# Tuning a nanobody against a Desemzia thioesterase

The nanobody in this study covered a stretch of β-strands on a predicted thioesterase from Desemzia. That surface mixed lysines, glutamines and acidic residues with a few hydrophobic side chains. All structures and binding effects here came from model predictions, and experiments might show something different.

Target sequence: MKDYASKLFVVEEKHTAAAMGSGDLAVLATPALVAMVENTAKESIQNLVNPGQTTVGIEIQMNHSAATALGKKVLCKVKLVQQEKRVLVFQFKAMVEDQLIASGIHKRAIVETEKFMSE

Starting nanobody: QVQLQESGGGLVQAGGSLRLSCAASGSIDSDTGMGWYRQAPGKQRELVAVISGGNTDYADSVKGRFTISRDNAKNTVYLQMDSLRPEDTAVYYCNADGFDPDWTDYWGQGTQVTVSS

A model of the two together, with the target as the first chain:
């Protein structure tokens, strides 16, 4: 991947704040959107990690600026902007149709899978 | 179409300060990612600081010394650089992330920062 990757998600009932318990309304929950962004970032660099390695999310800073109804499609776009040692830094944005619904910064760390799980 | 113009570079003694500005012309959403990158001779361009959705992050080499900020009313992003070191010498570039389906990166022409010992 050079600079950008994107992935499209459909908002299902399981992604709503009501279903997740993070709010009362059947709109896209912030934690579900966080998961969509994390998945997009993780997959965007999967072919860059060595066998026996993966990445784990260590930080996300998200401004979730618009509500999204059940059934809408969310386009998550990530840009890898820096790698410092084993830390990968992403900018991200999420859009529904032509509206920006979220943006921010996400960090992931490259880890050795077996060592990480044995701790 | 977005055009970016950097200013504020120059020659400064180690330990000194500079403030870089990047003025954007054209339509930029306040939540669009913007950042500062730098490139020293013979090196690859590297991220210095990024601001997106009001959130900020910094390269380890500049944390605690540099501060990125944004004035949405002026479509301008700033980089306050304090406690400058000779290794901060580079051309500093402003970057703005494209909002539209092309996802085009916009880059300024760069401003030279030279830190003498």
């Amino acid at each position: 991947m050079k600079d950008y990757a994107s992935k499209l998600f459909v908002v299902e009932e399981k992604h709503t704040a009501a279903a997740m318990g993070s709010g009362d309304l059947a709109v896209l929950a912030t934690p579900a959107l966080v998961a969509m962004v994390e998945n997009t970032a993780k997959e965007s660099i999967q072919n860059l990690v060595n066998p026996g390695q993966t990445t784990v999310g260590i930080e996300i800073q998200m401004n979730h600026s618009a509500a999204t109804a059940l059934g809408k499609k969310v386009l998550c776009k990530v840009k890898l902007v820096q790698q410092e040692k084993r830390v990968l830094v992403f900018q991200f944005k999420a859009m529904v149709e032509d509206q920006l619904i979220a943006s921010g910064i996400h960090k992931r760390a490259i880890v050795e899978t077996e060592k990480f799980m044995s701790e | 179409q977005v055009q970016l113009q950097e200013s504020g570079g120059g020659l400064v003694q180690a330990g000194g300060s500079l403030r870089l500005s990047c003025a954007a012309s054209g339509s930029i959403d306040s939540d669009t990612g913007m950042g500062w990158y730098r490139q020293a001779p013979g090196k690859q361009r590297e991220l210095v600081a990024v601001i997106s959705g009001g959130n900020t992050d910094y390269a380890d080499s500049v944390k605690g010394r540099f501060t990125i900020s944004r004035d949405n009313a002026k479509n301008t992003v700033y980089l306050q650089m304090d406690s400058l070191r000779p290794e901060d010498t580079a051309v500093y570039y402003c970057n703005a992330d494209g909002f539209d389906p092309d996802w085009t990166d916009y880059w300024g022409q760069g401003t030279q920062v030279t830190v003498s010992s």

Residues are numbered sequentially along each chain, without an antibody numbering scheme. Those labelled "target" belong to the thioesterase, and all others to the binder.

At the start, CDR1 touched target L100, CDR2 lay across target Q61, G104 and I105, and CDR3 reached target K77, K79 and K93. Each variant was built on the best design so far, called the reference, and compared with it.

## 1. D97N and W103Y

Together, D97N and W103Y in CDR3 improved predicted affinity for the target. D97 had formed a salt bridge with target K93, whereas neutral N97 rested against target K79 and hydrogen-bonded to target Q91. W103 had lain against target Y4, K77 and K93, but the smaller tyrosine only grazed target Y4 and K79.

The binder also repositioned, bringing F99 against target K77 and V78. That new fit may explain the gain, though neither mutation could be credited alone. This variant became the reference.

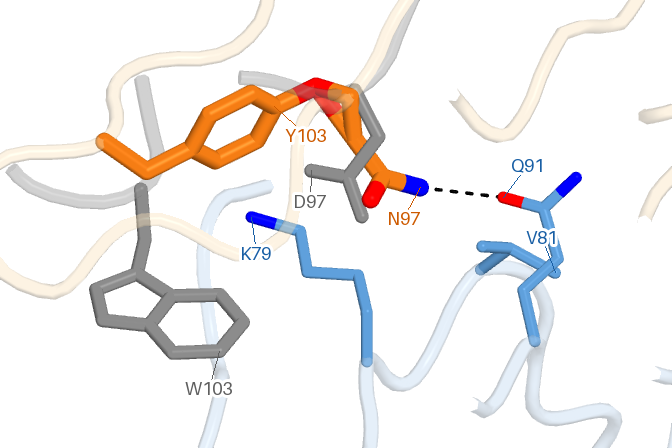
D97N and W103Y near target K79, V81 and Q91, with the old binder overlaid on the new pose, old side chains in gray, new ones in orange and target residues in blue. The close-ups each come from a single predicted structure, whose polar contacts are dashed; the text goes by what most predictions agree on, which may be fewer bonds.

## 2. P101S and D102W

Incorporating P101S and D102W in CDR3 was predicted to reduce affinity. P101 had made a backbone hydrogen bond to target Y4, which D102 brushed. Neither replacement kept a stable contact, so the large tryptophan added no packing. Losing proline's rigidity may also have mattered. Both mutations were dropped.

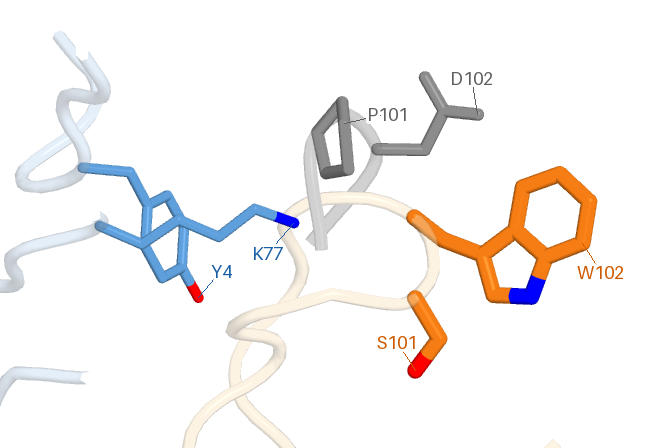
P101S and D102W beside target Y4 and K77.

## 3. D31Q and N55R

For the D31Q and N55R variant, predicted binding stayed about the same. In CDR1, Q31 still touched target L100 but lost the aspartate's salt bridge to target K93. In CDR2, R55 retained the contacts with target Q61 and I105, reached target N63 and G104, and hydrogen-bonded to the backbone of target M62. Loss and gain may have cancelled, and the reference stood.

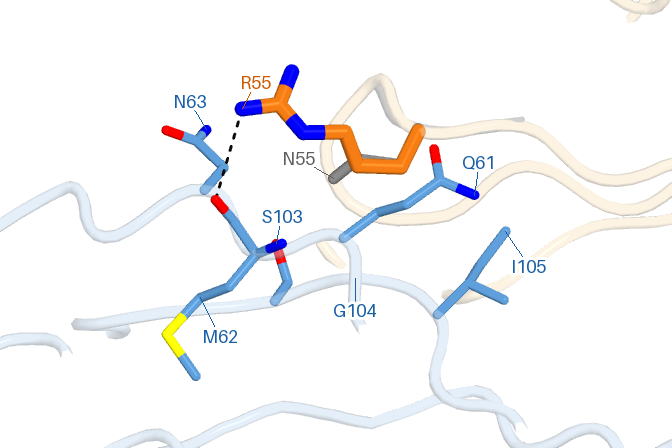
N55R among target Q61, M62, N63, G104 and I105.

## 4. Y103F

With Y103F, the binder performed like the reference in the predictions. Tyrosine had only skimmed target Y4 and K79, and phenylalanine skimmed just target Y4. The hydroxyl therefore seemed to contribute little in this pose. Y103 was retained.

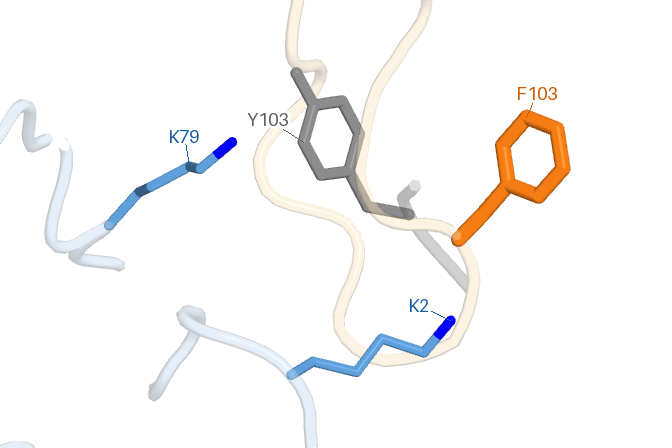
Y103F with target K2 and K79.

## 5. N55R and D100S

Introduced into the binder, N55R and D100S left the computed affinity about level. Arginine again reached target N63 and the backbone of target M62. In CDR3, D100 had only a glancing contact with target Y4, and serine had none that lasted. The extra reach of R55 had again brought no net benefit, and neither mutation was kept.

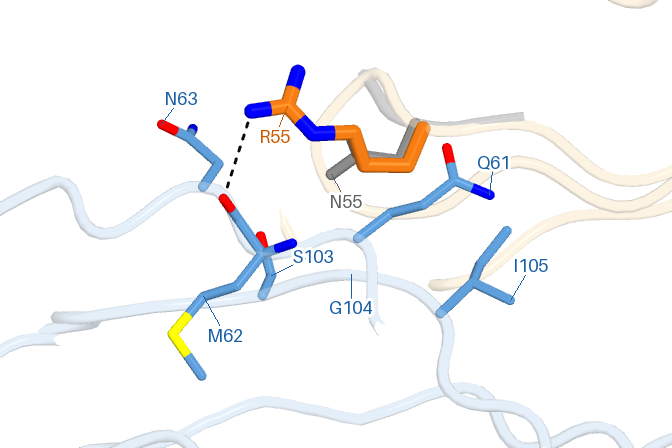
N55R alongside target Q61, M62, N63 and I105.

## 6. F99L

Binding with F99L was predicted to worsen. The CDR3 phenylalanine had nestled against target K77, V78, K79, Q91, F92 and K93, with a backbone hydrogen bond to target K77. Leucine reached only target K79, F92 and K93, and lost that bond.

Lysine side chains have long hydrocarbon stems that can lie against a flat ring. The smaller, branched leucine probably covered them less well, and F99 stayed.

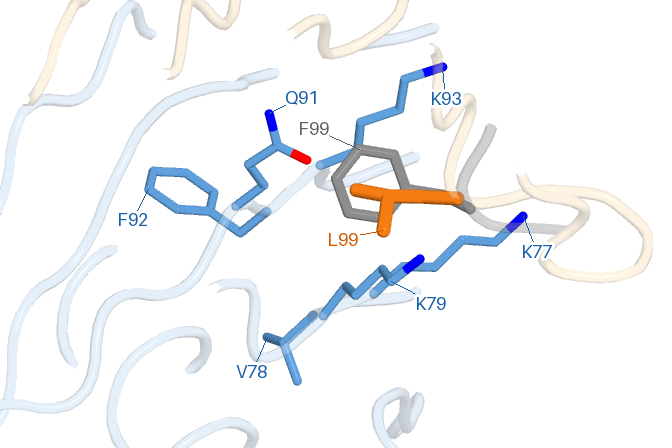
F99L amid target K77, V78, K79, Q91, F92 and K93.

## 7. P101L

P101L left predicted affinity essentially as it was. Leucine lost the backbone hydrogen bond to target Y4, but N97 and G98 picked up contacts with that tyrosine, and N95 bonded to target K79. The loop apparently compensated, suggesting that proline itself was not essential. The reference was unchanged.

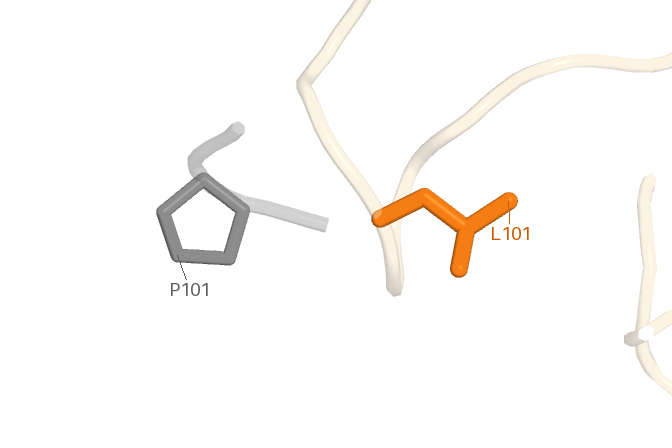
P101L with the old binder overlaid on the new pose and no target residue close enough to draw.

## 8. S52V and G53N

Incorporating S52V and G53N in CDR2 boosted the modelled affinity. S52 had hydrogen-bonded to the backbone of target G104. Valine gave up that bond but sat against both target G104 and I105, a plausible hydrophobic match. G53 had hardly reached the surface, whereas asparagine hydrogen-bonded to target S103.

Nearby, N55 gained a hydrogen bond to target N63, while N97 switched to a backbone bond with target Q91. The pair was carried forward in the new reference.

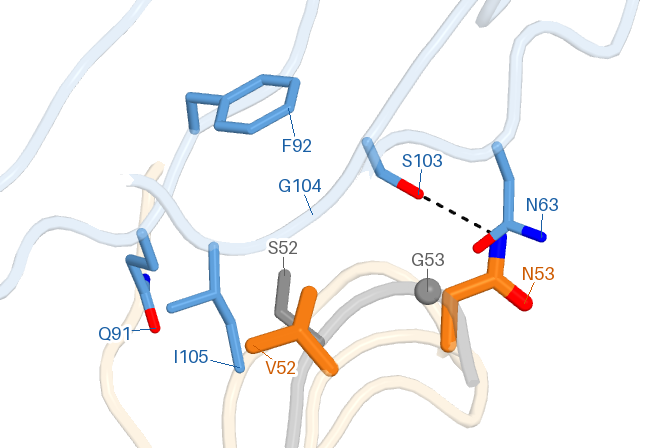
S52V and G53N facing target N63, S103, G104 and I105.

## 9. N53E

For the N53E variant, predicted binding deteriorated. Glutamate still touched target S103 and made a backbone hydrogen bond to target N63, but the asparagine's bond to target S103 was gone. In CDR3, the reference's salt bridge between D100 and target K93 disappeared, as did the hold of Y103 on target Y4 and K79. A short neutral amide seemed to suit this spot better than a longer acid, and N53 remained.

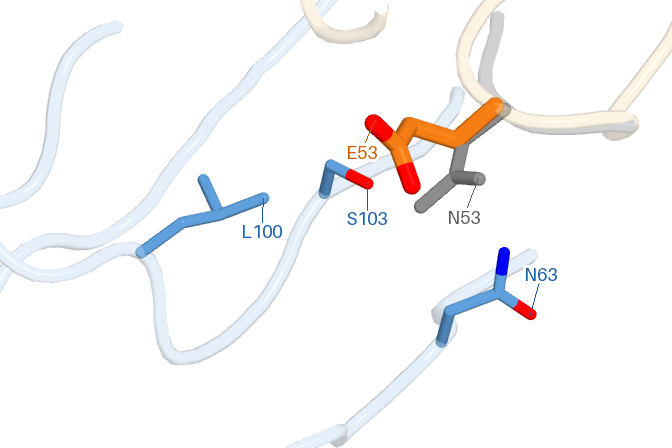
N53E near target N63, L100 and S103.

## 10. V52L and F99Y

Carrying V52L and F99Y, the binder fell far below the reference in predicted affinity. Leucine left target G104 and I105 for target Q91 and S103. Tyrosine hydrogen-bonded to target K93 and lay against it, but abandoned the rest of the phenylalanine's site. D31 also lost its salt bridge to that lysine.

Both mutations added bulk and may have overfilled snug sites, though their shares of the damage were unknown. Both were discarded.

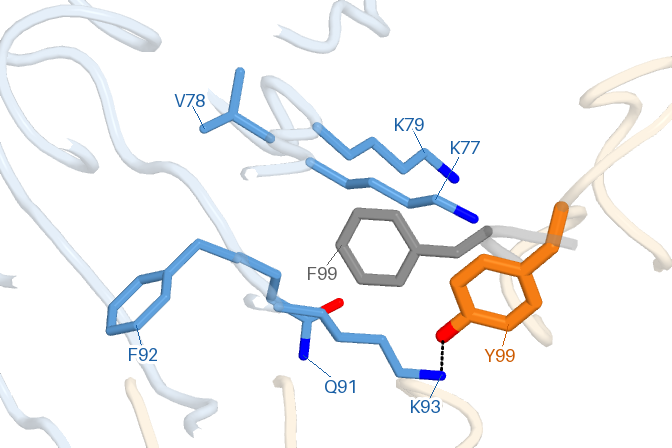
F99Y with target K77, V78, K79, Q91, F92 and K93.

## 11. D31N and Y103E

Introduced together, D31N and Y103E compromised the computed affinity. N31 stayed on target L100 and hydrogen-bonded to target S103, but could not form a salt bridge with target K93. D100 lost its bridge to the same lysine.

In this reference, Y103 leaned on target Y4 and made a backbone hydrogen bond to target K79. Glutamate merely brushed target Y4, forming no salt bridge despite the lysines nearby. The variant was set aside.

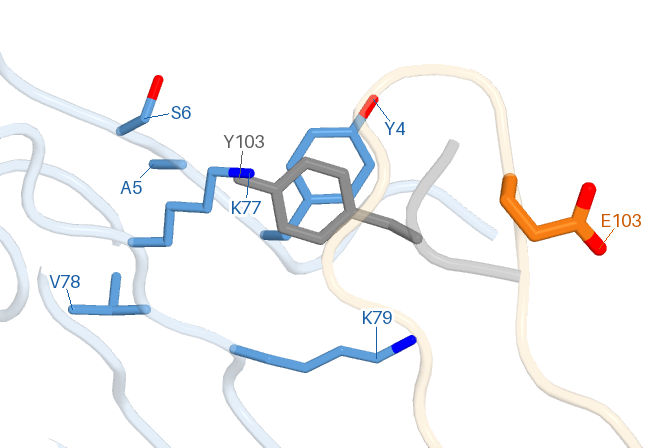
Y103E near target Y4, K77 and K79.

## 12. D105T

Binding with D105T was predicted to improve. Near the end of CDR3, a salt bridge to target K79 gave way to a hydrogen bond from threonine. That lysine also gained contact with N97 and lost contact with F99.

Exposed salt bridges often yield little because both charges must shed water, so a small neutral partner may have been the better bargain. T105 joined the reference.

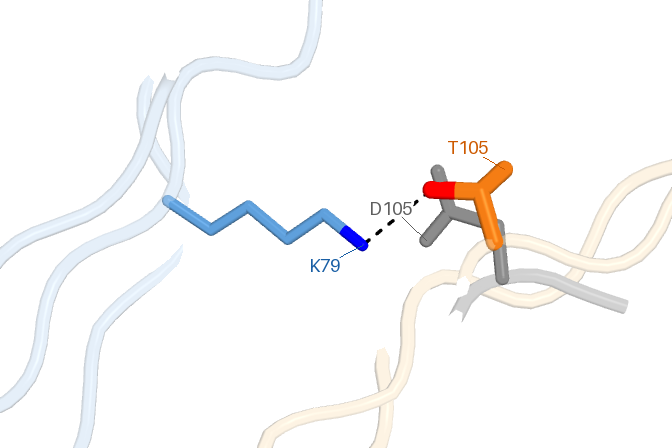
D105T next to target K79.

## 13. G98R and Y103W

Combined in CDR3, G98R and Y103W weakened predicted affinity. G98 had made a backbone hydrogen bond to target K79, while arginine found no lasting partner. Tryptophan still lay against target Y4 and K79 but lacked the tyrosine's backbone bond to the lysine. Loosening the loop's backbone from target K79 may have been the cost, and neither mutation was adopted.

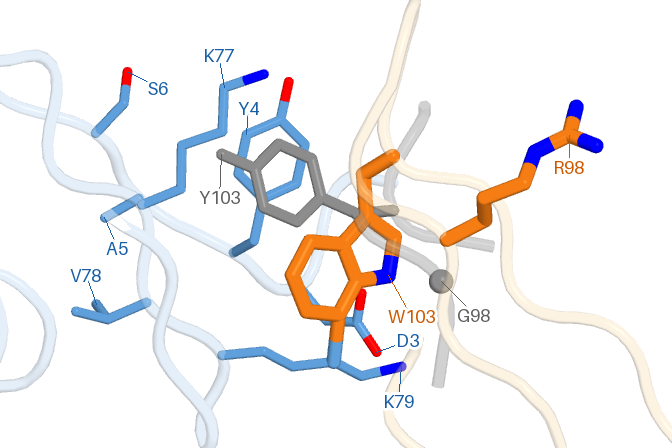
G98R and Y103W near target Y4, K77 and K79.

## 14. N55Q and N97S

Incorporating N55Q and N97S was predicted to reduce affinity sharply. The longer glutamine kept target Q61 but lost target I105 and the hydrogen bond to target N63. Serine kept the backbone bond to target Q91 and added hydrogen bonds to target K79 and Q91, yet lost the asparagine's packing against target K79 and V81. New polar bonds apparently could not make up for a poorer fit, and both asparagines stayed.

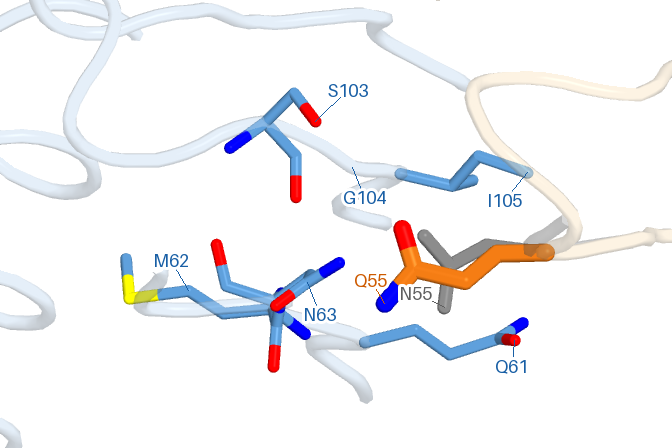
N55Q beside target Q61, N63 and I105.

## 15. T56G and Y103F

For the T56G and Y103F variant, the models indicated weaker binding. In CDR2, G56 preserved the backbone hydrogen bond to target Q61. F103 preserved the tyrosine's contacts and added target K77. Elsewhere, N55 slipped off target I105, and G98 lost its bond to target K79.

Y103F alone had been neutral in an earlier reference, so glycine's flexibility was a plausible but unproven cause. The reference stood.

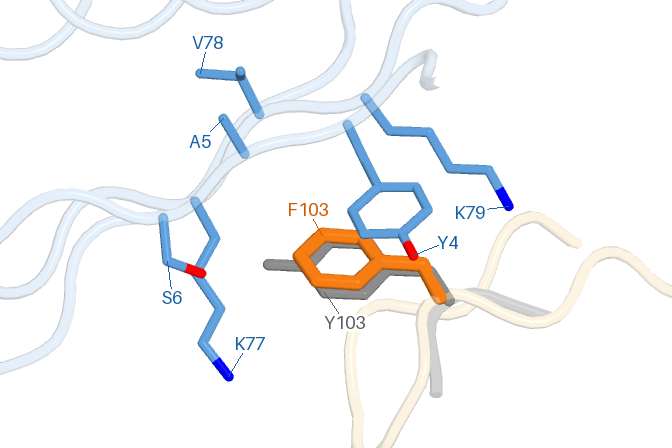
Y103F against target Y4, K77 and K79.

## 16. G98R

With G98R alone, the binder roughly matched the reference in predicted affinity. Arginine again found no partner, and the hydrogen bonds from positions 98, 103 and 105 to target K79 vanished. N97 gained a bond to target Q91 and F99 regained target K79, perhaps compensating.

This pointed to tryptophan, or the combination, as the problem in variant 13, and showed that lost backbone bonds alone did not explain it. G98 was retained.

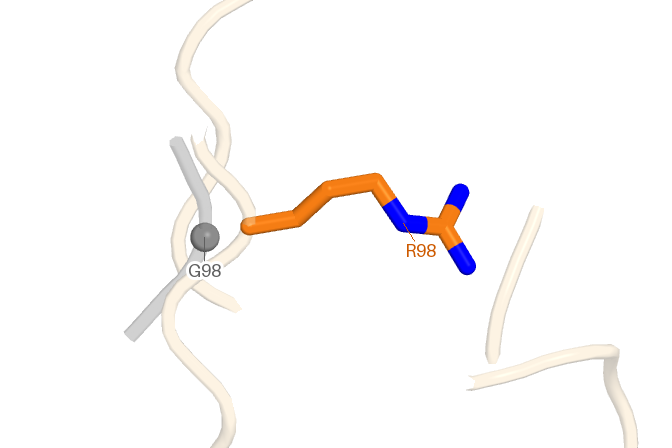
G98R, with no target residue near enough to be drawn.

## 17. D31N and N53G

Introduced into the binder, D31N and N53G lowered the expected affinity. N31 again exchanged the salt bridge with target K93 for a hydrogen bond to target S103. Glycine, with no side chain, lost the bond N53 had made to that serine. The result fitted a useful role for D31, N53 or both, and both were kept.

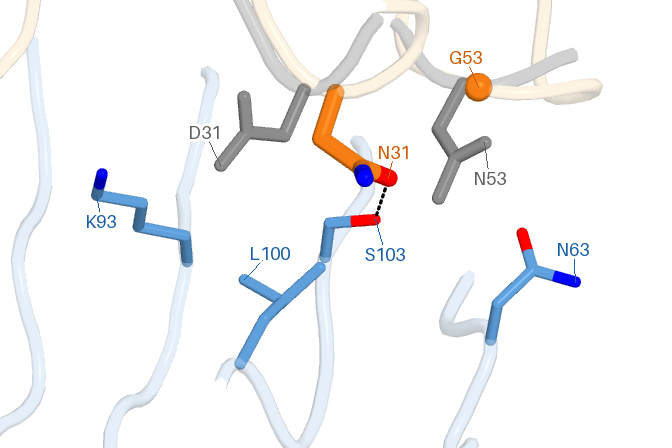
D31N and N53G around target N63, K93, L100 and S103.

## 18. Y103I and T105E

Binding with Y103I and T105E worsened in the models. Isoleucine kept none of the tyrosine's contacts with target Y4 and K79. Glutamate restored a salt bridge to target K79 but sat near the like charge of target D3, and D100 lost its bridge to target K93. The missing ring and the added charge could each have contributed, and neither mutation was kept.

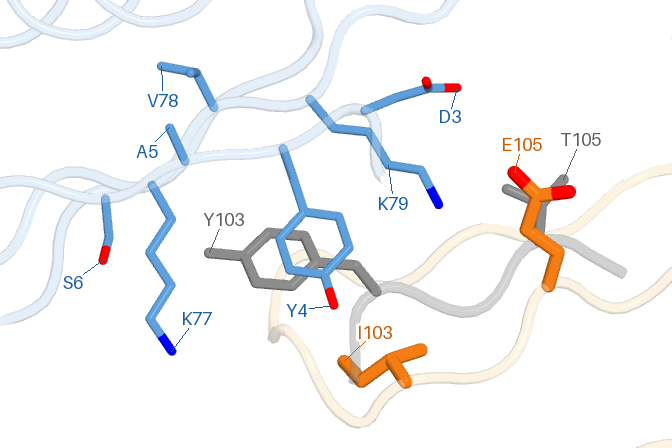
Y103I and T105E near target D3, Y4, K77 and K79.

## What the target wanted from a binder

The best design was variant 12, carrying S52V, G53N, D97N, W103Y and D105T. Its predicted binding was far better than that of the starting nanobody, and its interface was modelled with confidence.

Final nanobody: QVQLQESGGGLVQAGGSLRLSCAASGSIDSDTGMGWYRQAPGKQRELVAVIVNGNTDYADSVKGRFTISRDNAKNTVYLQMDSLRPEDTAVYYCNANGFDPDYTTYWGQGTQVTVSS

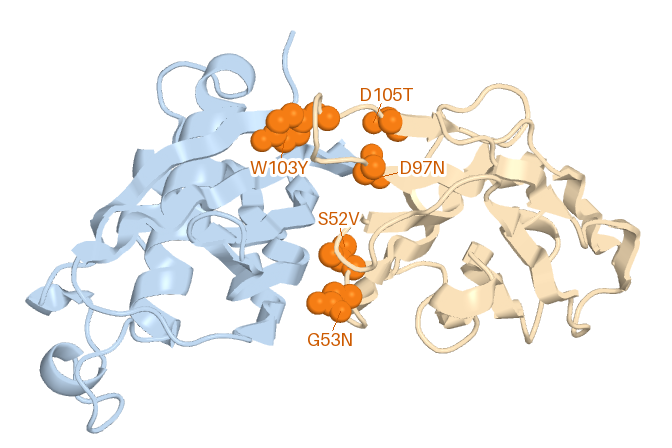
The final complex, with the target in pale blue, the binder in pale orange and side chains that differ from the start as orange spheres.

In CDR3, the predictions favored phenylalanine at 99, set among target K77, V78, Q91, F92 and K93. They favored neutral polar N97 and T105 beside target K79, and a medium-sized aromatic at 103 against target Y4. Acids sat well at 31 and 100, paired with target K93, although earlier references had tolerated replacing them.

In CDR2, the predictions favored compact side chains: valine at 52 against target G104 and I105, and asparagines at 53 and 55 bonding to target S103 and N63. D57 paired with target K107, and framework Y37 and L47 held target V81 and Q82, but these positions were never varied.

The clearest mutations to avoid were F99L and N53E. Evidence from paired mutations also argued against extra bulk at 52 and 99, N55Q with N97S, and non-aromatic residues at 103. Arginine at 55 or 98 offered no predicted gain. Although this surface was rich in lysines, the models generally rewarded close fit more than added negative charge.